# Substitutions in a nanobody modelled against a bacterial thiamin pyrophosphokinase

The site on this bacterial thiamin pyrophosphokinase posed a problem of mixed chemistry. Its strands exposed aliphatic side chains, which favor burial, while the adjoining loops offered polar and charged groups, which are costly to cover unless they are given partners. A nanobody had to accommodate both.

The target sequence was: MPKGQHTVEKDKSYPYISFIPMTDDVELSLAGFKYNLARQMLNIGSTLTISNEIESLQAKVTVHDGLILQIRSTDLN

The starting nanobody was: DVQLVESGGGLVQPGGSLRLSCAASGRTSNVLVTGWFRQAPGKAREFVVAIDRNGRTYDAVSLEGRFTISRDNAKNTVYLQINSLRPEDTAVYYCASVAFTDTYVGGMRILRFYWGQGTLVTVSS

Co-folded model of the target and the binder:
């Protein structure tokens, strides 16, 4: 995901979504998620790398700086 | 716990090709994405390419498609094919995996990076 604001929607086949920093000094905001972030700083290997869920019909991802991967999953136990 | 072992690095001439391997062992069923980073001397570690468990690939735009990732699930091995090698590609190449852990914080399942030891690629005339 490049720098900027992105809208993401629920995917019934892949209910979980993870945001993985690919650079150091990533700055990320999440709104409309089960676990929101407000201008959170992340680095490669950050402990805040978690499996998240979208709660709103349309959720917002803002990449203020850095490069991040968005990975959808089923998170099977 | 995921263990990663890179191989295939070495000295290669400009314009040549090289295939790096990353063999994974341990709890590989928990791996969400595997990929390659590189670090040239005096530079920050740079993302190269990755492949997720669904086979979707992600690559750094600046690398102009010269780097191709593939996976052999039977061998738990991910490959990096590097074509049209340039002196600027000289770096230590690291395999990395991001996997689910059994650890929960506040009901959230933690993801963790696992790294190989690195394999040196030198491109020299």
């Amino acid at each position: 995901m490049p720098k900027g604001q992105h809208t993401v929607e629920k995917d019934k086949s892949y209910p979980y979504i993870s945001f993985i920093p690919m650079t150091d000094d990533v700055e990320l905001s999440l709104a409309g998620f089960k676990y929101n972030l407000a201008r959170q700083m992340l680095n490669i290997g950050s402990t805040l790398t978690i499996s998240n869920e979208i709660e709103s019909l349309q959720a917002k991802v803002t990449v203020h700086d850095g490069l991040i991967l968005q990975i959808r999953s089923t998170d099977l136990n | 716990d995921v263990q990663l072992v890179e191989s295939g690095g070495g000295l290669v001439q400009p314009g040549g090709s090289l295939r790096l391997s990353c063999a994974a062992s341990g709890r590989t069923s928990n791996v969400l994405v595997t990929g390659w980073f590189r670090q040239a001397p005096g530079k920050a570690r740079e993302f190269v390419v990755a492949i997720d468990r669904n086979g979707r690939t992600y690559d750094a735009v600046s690398l102009e498609g010269r780097f191709t990732i593939s996976r052999d699930n039977a061998k738990n091995t991910v490959y990096l094919q590097i074509n049209s090698l340039r002196p600027e590609d000289t770096a230590v190449y690291y395999c990395a995996s991001v996997a689910f852990t059994d650890t929960y914080v506040g009901g959230m399942r933690i993801l963790r990076f696992y790294w190989g030891q690195g394999t040196l690629v030198t491109v020299s005339s």

All structures and binding outcomes were computed, and none was measured. Residues were numbered sequentially along each chain rather than by an antibody scheme. A script chose the substitutions, all in the nanobody's binding loops (CDRs). Each mutant was built from and compared with the best design so far, termed the template.

## Aspartate 52 to glutamate, phenylalanine 100 to tyrosine, glycine 107 to isoleucine and leucine 111 to isoleucine

In CDR2, Asp52 grazed target Ile71. In CDR3, Phe100 brushed target Ser51 and Ser73, Gly107 brushed Tyr35, and Leu111 packed against Thr49 and Ile50, sharing a backbone hydrogen bond with Thr49. The mutant was predicted to bind more weakly.

Ile111 kept the leucine's contacts, Glu52 met target Ile71, Ile107 reached Lys34, and Tyr100 packed against Ser51 and Asp75 and hydrogen-bonded to Ser73. Binder Leu32 left target Ile71, but the contacts did not clearly explain the loss.

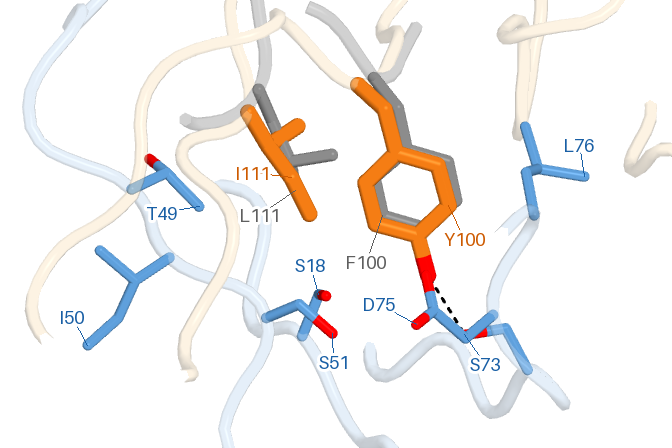
Leucine 111 to isoleucine and phenylalanine 100 to tyrosine, with old side chains gray, new ones orange, and target residues including Thr49, Ile50 and Ser73 blue. Dashes in these pictures mark polar contacts in a single prediction; the discussion ignores those that don't recur across predictions.

## Tyrosine 104 to asparagine

Tyr104, in CDR3, had no persistent target contact. Predicted affinity was essentially unchanged, and the template was kept. Asn104 likewise found no partner, suggesting that this position contributed little.

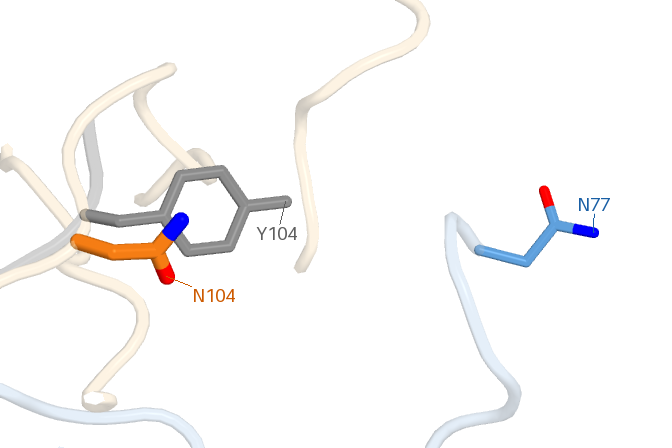
Tyrosine 104 to asparagine, with target Asn77.

## Asparagine 54 to serine, tyrosine 58 to tryptophan, tyrosine 104 to tryptophan and leucine 111 to tyrosine

In CDR2, Asn54 skimmed target Tyr14 and Arg72, and Tyr58 covered Leu69 and Ile71. Tyr104 was free, and Leu111 held target Thr49 and Ile50. Predicted affinity fell.

Trp58 kept the tyrosine's partners, while Ser54 and Trp104 had none. Tyr111 shifted toward target Ser46 and Leu48, bonding to the Ser46 backbone. The backbone bonds from binder positions 111 and 109 to target Thr49 and Ser51 both vanished, so the ring may have displaced CDR3.

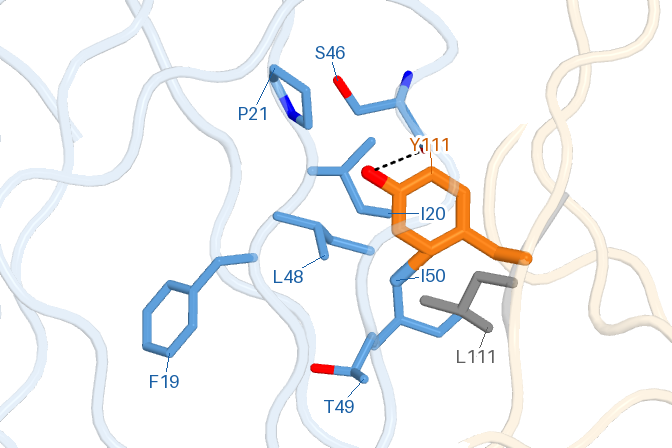
Leucine 111 to tyrosine, with target Ser46, Leu48, Thr49 and Ile50.

## Tyrosine 58 to leucine, tyrosine 104 to leucine, glycine 106 to tryptophan and phenylalanine 113 to leucine

Tyr58 lay on target Leu69 and Ile71, and Tyr104 was unengaged. In CDR3, Gly106 grazed target Tyr35, and Phe113 covered Ile20, Ile44 and Gly45. Predicted binding was much weaker.

No reliable complex emerged. Removing interface rings or crowding a glycine position could each have contributed.

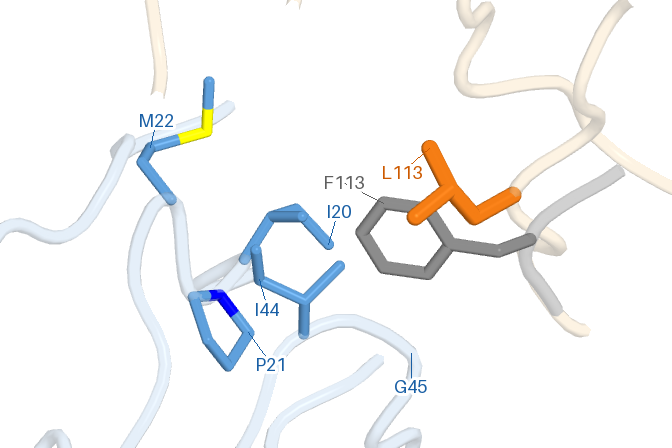
Phenylalanine 113 to leucine, with target Ile20, Ile44 and Gly45.

## Leucine 32 to arginine and tyrosine 58 to histidine

Leu32, in CDR1, shared target Ile71 with Tyr58, which also touched Leu69. The pair brought a predicted loss.

Arg32 turned to target Asn77 and bonded to its backbone, while His58 retained only Leu69. Uncovering the hydrophobic Ile71 may have cost more than the new bond returned.

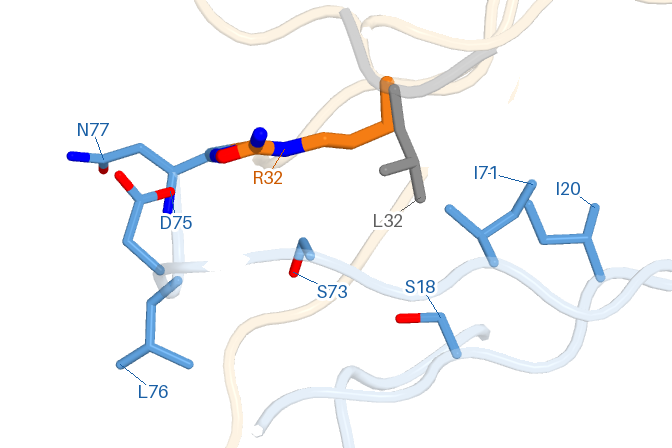
Leucine 32 to arginine, with target Ile71 and Asn77.

## Leucine 32 to phenylalanine and isoleucine 110 to leucine

Leu32 rested on target Ile71, while Ile110, in CDR3, lightly touched Thr47, Thr49 and Ile50. Predicted affinity was lower.

Phe32 spread over target Ser18, Ile20 and Ile71, and Leu110 met Leu48. The added packing left the result unexplained.

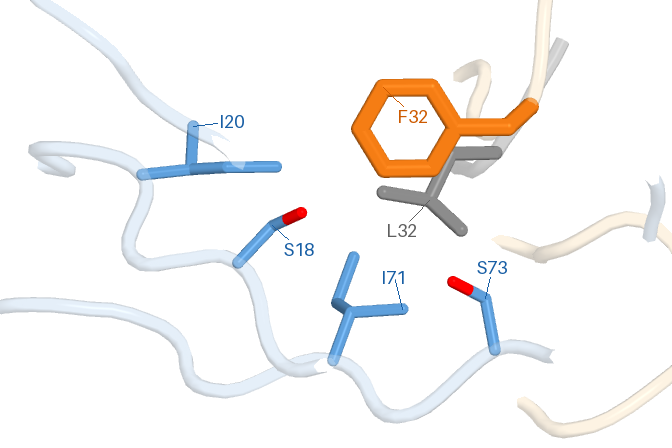
Leucine 32 to phenylalanine, with target Ser18, Ile20 and Ile71.

## Methionine 108 to leucine

Met108, in CDR3, packed against target Tyr35 and Ile50. The mutant was predicted to bind much more tightly and became the template.

Leu108 kept both partners and added target Lys34, Asn52 and Glu53, while binder Phe100 settled on target Ser51. Branched and less flexible than methionine, leucine probably filled this recess better and lost less freedom on binding.

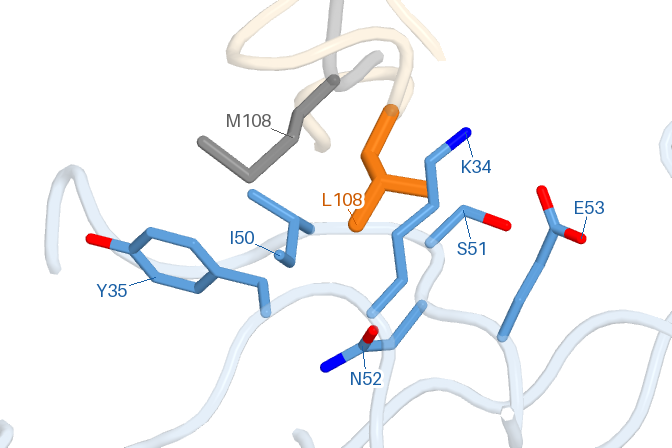
Methionine 108 to leucine, with target Lys34, Tyr35, Ile50, Asn52 and Glu53.

## Valine 33 to leucine, tyrosine 58 to histidine, phenylalanine 100 to valine and isoleucine 110 to lysine

In the new template, Val33 of CDR1 touched target Ile71, Tyr58 touched Leu69, Phe100 lay on Ser51, and Ile110 skimmed Thr49 and Ile50. Predicted affinity rose, and all four substitutions were carried forward.

Leu33 met target Leu69, His58 covered Leu69 and Ile71, Lys110 reached Thr47, and Val100 only brushed Leu76. Binder Leu32 left target Ile71, but binder Asn54 bonded to the target's Arg72 backbone, and binder Val105 packed against target Tyr35 and Ile50. The gain may have reflected this broader resettling, and no single substitution could be credited.

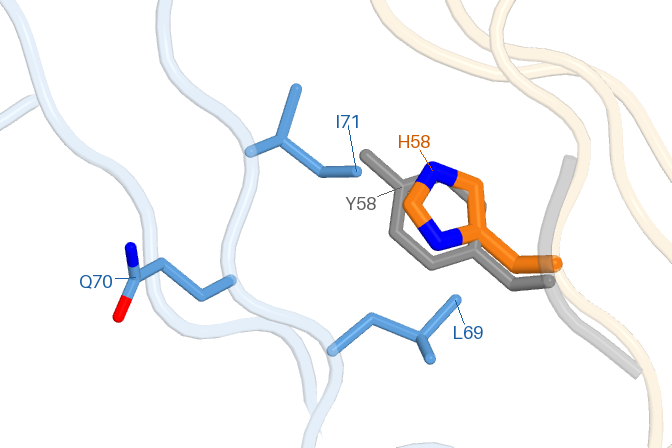
Tyrosine 58 to histidine, with target Leu69, Gln70 and Ile71.

## Aspartate 52 to tyrosine, aspartate 102 to asparagine, arginine 109 to serine and phenylalanine 113 to glycine

Asp52 touched target Ile71. In CDR3, Asp102 grazed target Asn77, Arg109 bonded to the backbones of Ser51 and Leu76, and Phe113 covered Ile20, Ile44 and Gly45. A large predicted loss followed.

The mutant could not be placed reliably. Glycine offered nothing to cover the isoleucines and serine lacked arginine's reach, both plausible but unseparated causes.

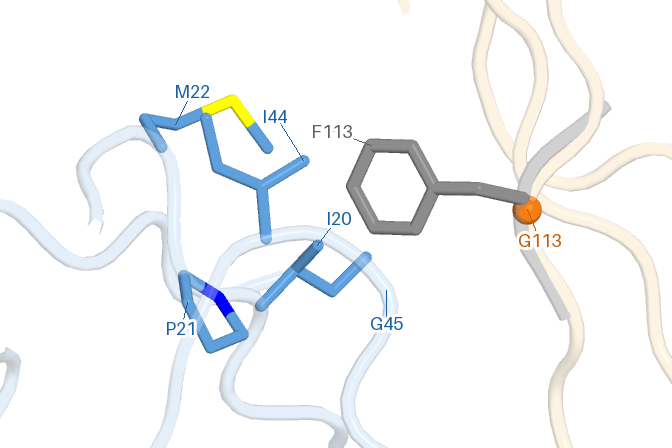
Phenylalanine 113 to glycine, overlaid on the template's pose, with target Ile20, Ile44 and Gly45.

## Arginine 53 to serine and phenylalanine 113 to tyrosine

Arg53, in CDR2, leaned on target Leu76, and Phe113 occupied the patch of Ile20, Ile44 and Gly45. Predicted binding was stronger, and this mutant became the template.

Tyr113 preserved the packing and added a hydrogen bond to the target's Pro21 backbone. Ser53 only skimmed target Ser73 and Leu76, and binder Leu32 regained target Ile71. The new bond or the removal of a bulky charged side chain might have helped.

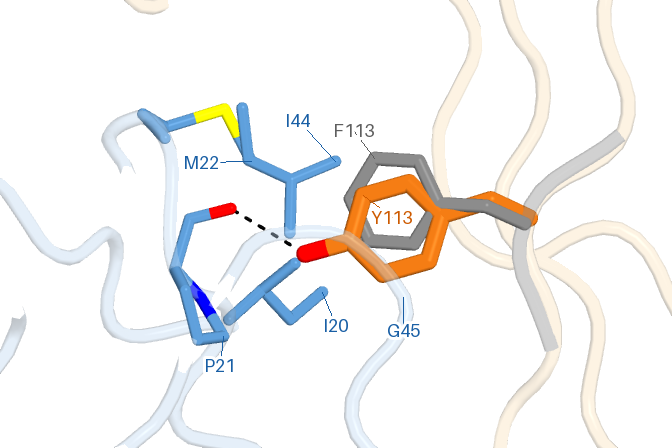
Phenylalanine 113 to tyrosine, with target Ile20, Pro21, Ile44 and Gly45.

## Leucine 111 to methionine

Leu111 now packed against target Ile20, Thr49, Ile50 and Ser51, with its backbone bonded to Thr49. Predicted affinity fell sharply.

Met111 touched target Ile20, Ser46 and Ile50, but the backbone bond was gone. Binder Val105 and Leu108 also lost target Tyr35 and Lys34, respectively. Leucine's shape probably held this stretch of CDR3 in register, which hydrophobicity alone could not do.

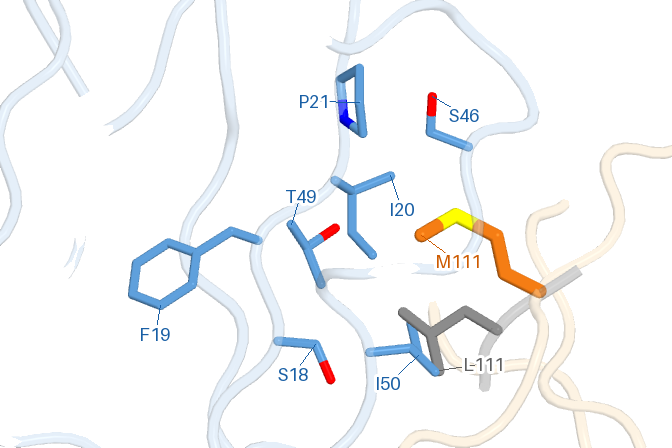
Leucine 111 to methionine, with target Ile20, Ser46, Thr49 and Ile50.

## Tyrosine 113 to phenylalanine

Tyr113 covered target Ile20, Ile44 and Gly45 and bonded to the Pro21 backbone. The reversion was predicted to bind about as tightly, and the template retained tyrosine.

Phe113 lost only the hydrogen bond. The hydroxyl therefore appeared dispensable, pointing to Ser53 as the likelier source of the preceding gain.

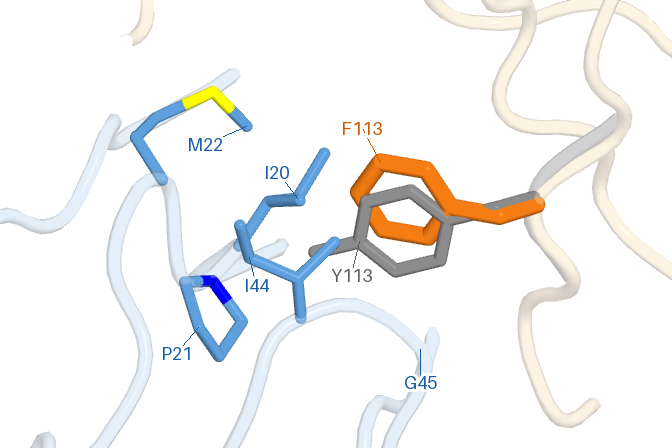
Tyrosine 113 to phenylalanine, with target Ile20, Pro21, Ile44 and Gly45.

## Serine 29 to glutamate, asparagine 30 to leucine, leucine 108 to tyrosine and tyrosine 113 to phenylalanine

In CDR1, Ser29 bonded to the backbone of target Asn77, and Asn30 packed against that residue. Leu108 filled the recess by target Tyr35 and Ile50, and Tyr113 covered Ile20 and Ile44. Predicted affinity was far lower.

Glu29 and Leu30 merely grazed target Leu76. Tyr108 bonded to target Glu53 but lost Tyr35 and Asn52, and binder Arg109 lost its salt bridge to target Asp75. Since Phe113 alone had been neutral, the other substitutions were probably responsible.

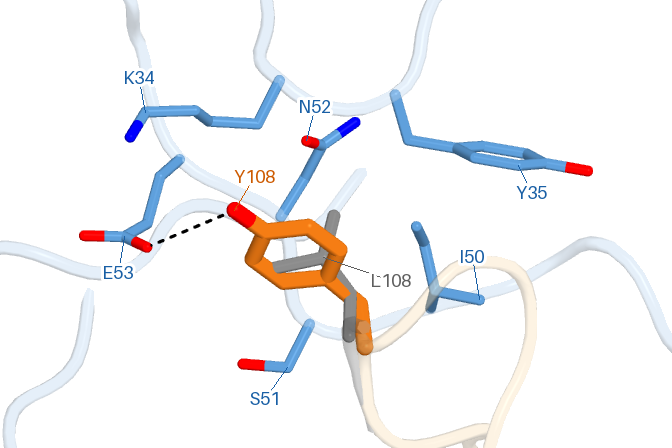
Leucine 108 to tyrosine, with target Lys34, Tyr35, Ile50 and Glu53.

## Asparagine 54 to serine and tyrosine 113 to arginine

Asn54 touched target Tyr14 and bonded to the Arg72 backbone, while Tyr113 lay across Ile20, Ile44 and Gly45. The mutant was predicted to bind more weakly.

Ser54 kept target Tyr14 but lost the bond. Arg113 bonded to the target backbone at Pro21 and Ile44, yet packed only against Ile44. Polar bonds may have been a poor exchange for aromatic cover, although Ser54 could also have contributed.

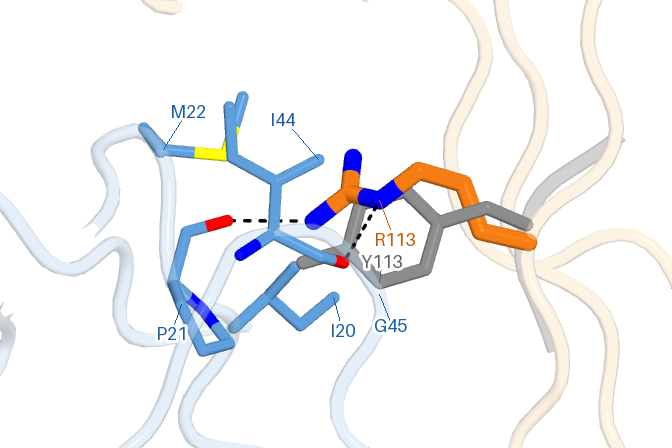
Tyrosine 113 to arginine, with target Ile20, Pro21 and Ile44.

## Serine 29 to glycine, serine 53 to proline, arginine 109 to histidine and tyrosine 113 to phenylalanine

Ser29 bonded to target Asn77, Ser53 skimmed Ser73 and Leu76, and Tyr113 covered Ile20 and Ile44. Arg109 formed a salt bridge with target Asp75 and hydrogen bonds with Ser51, Leu76 and Asn77. Predicted binding was considerably weaker.

His109 kept only the backbone bond to target Ser51, Gly29 lost Asn77, and Pro53 had no lasting contact, while Phe113 packed as before. Shorter and usually uncharged, histidine probably could not hold the target's C-terminal segment, though the glycine and proline may have added to the loss.

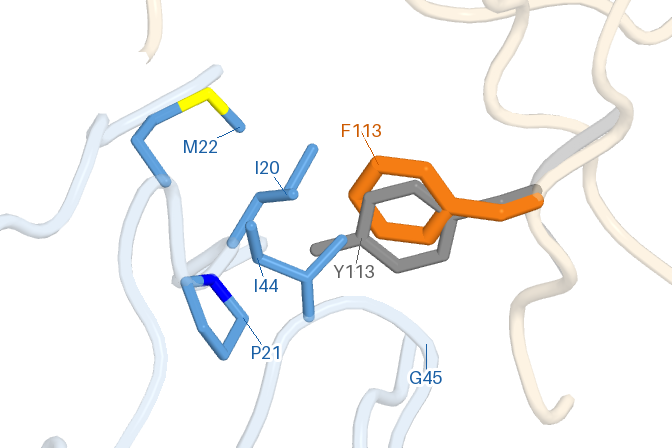
Tyrosine 113 to phenylalanine, with target Ile20, Pro21, Ile44 and Gly45.

## Leucine 108 to aspartate and leucine 111 to tyrosine

The leucines flanked target Ile50, with Leu108 extending to Lys34, Tyr35, Asn52 and Glu53, and Leu111 to Ile20, Thr49 and Ser51. The predicted loss was large.

Asp108 abandoned the recess and bonded to target Thr49, while Tyr111 again traded the Thr49 backbone bond for one to Ser46. A carboxylate was probably unsuited to a partly hydrophobic recess beside target Glu53, and the ring apparently disturbed the backbone pairing.

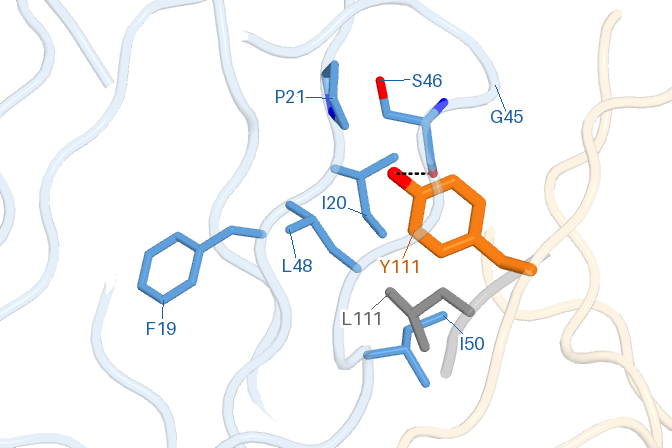
Leucine 111 to tyrosine, with target Ile20, Gly45, Ser46 and Ile50.

## What the predictions favored

The best design was the template carrying Leu33, Ser53, His58, Val100, Leu108, Lys110 and Tyr113. Its interface was modelled with confidence, and its predicted affinity was far higher than that of the starting nanobody.

Its sequence was: DVQLVESGGGLVQPGGSLRLSCAASGRTSNVLLTGWFRQAPGKAREFVVAIDSNGRTHDAVSLEGRFTISRDNAKNTVYLQINSLRPEDTAVYYCASVAVTDTYVGGLRKLRYYWGQGTLVTVSS

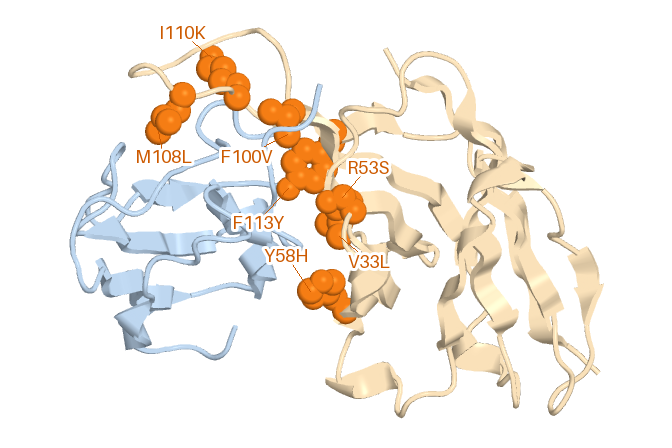
The final complex, with the target pale blue, the binder pale orange and the substituted side chains as orange spheres.

CDR3 carried much of the modelled interface. The predictions favored leucine at binder position 108, against target Tyr35 and Ile50, and at 111, where the backbone paired with target Thr49. They also favored arginine at 109 for target Asp75 to Asn77, and either phenylalanine or tyrosine at 113 over target Ile20 and Ile44.

Around this core, binder Leu32 and His58 covered target Ile71, and framework Phe37, Phe47 and Trp115 lay on the target's Met22, Leu67, Leu69 and Ile44. Small polar residues suited the rim, at binder positions 29, 30, 53 and 54.

The predictions most clearly disfavored methionine at 108 or 111. With less certainty, because other substitutions accompanied them, they argued against tyrosine at either position, aspartate at 108, shorter residues at 109 and loss of the ring at 113. New hydrogen bonds did not compensate in mutants that gave up hydrophobic packing or backbone pairing.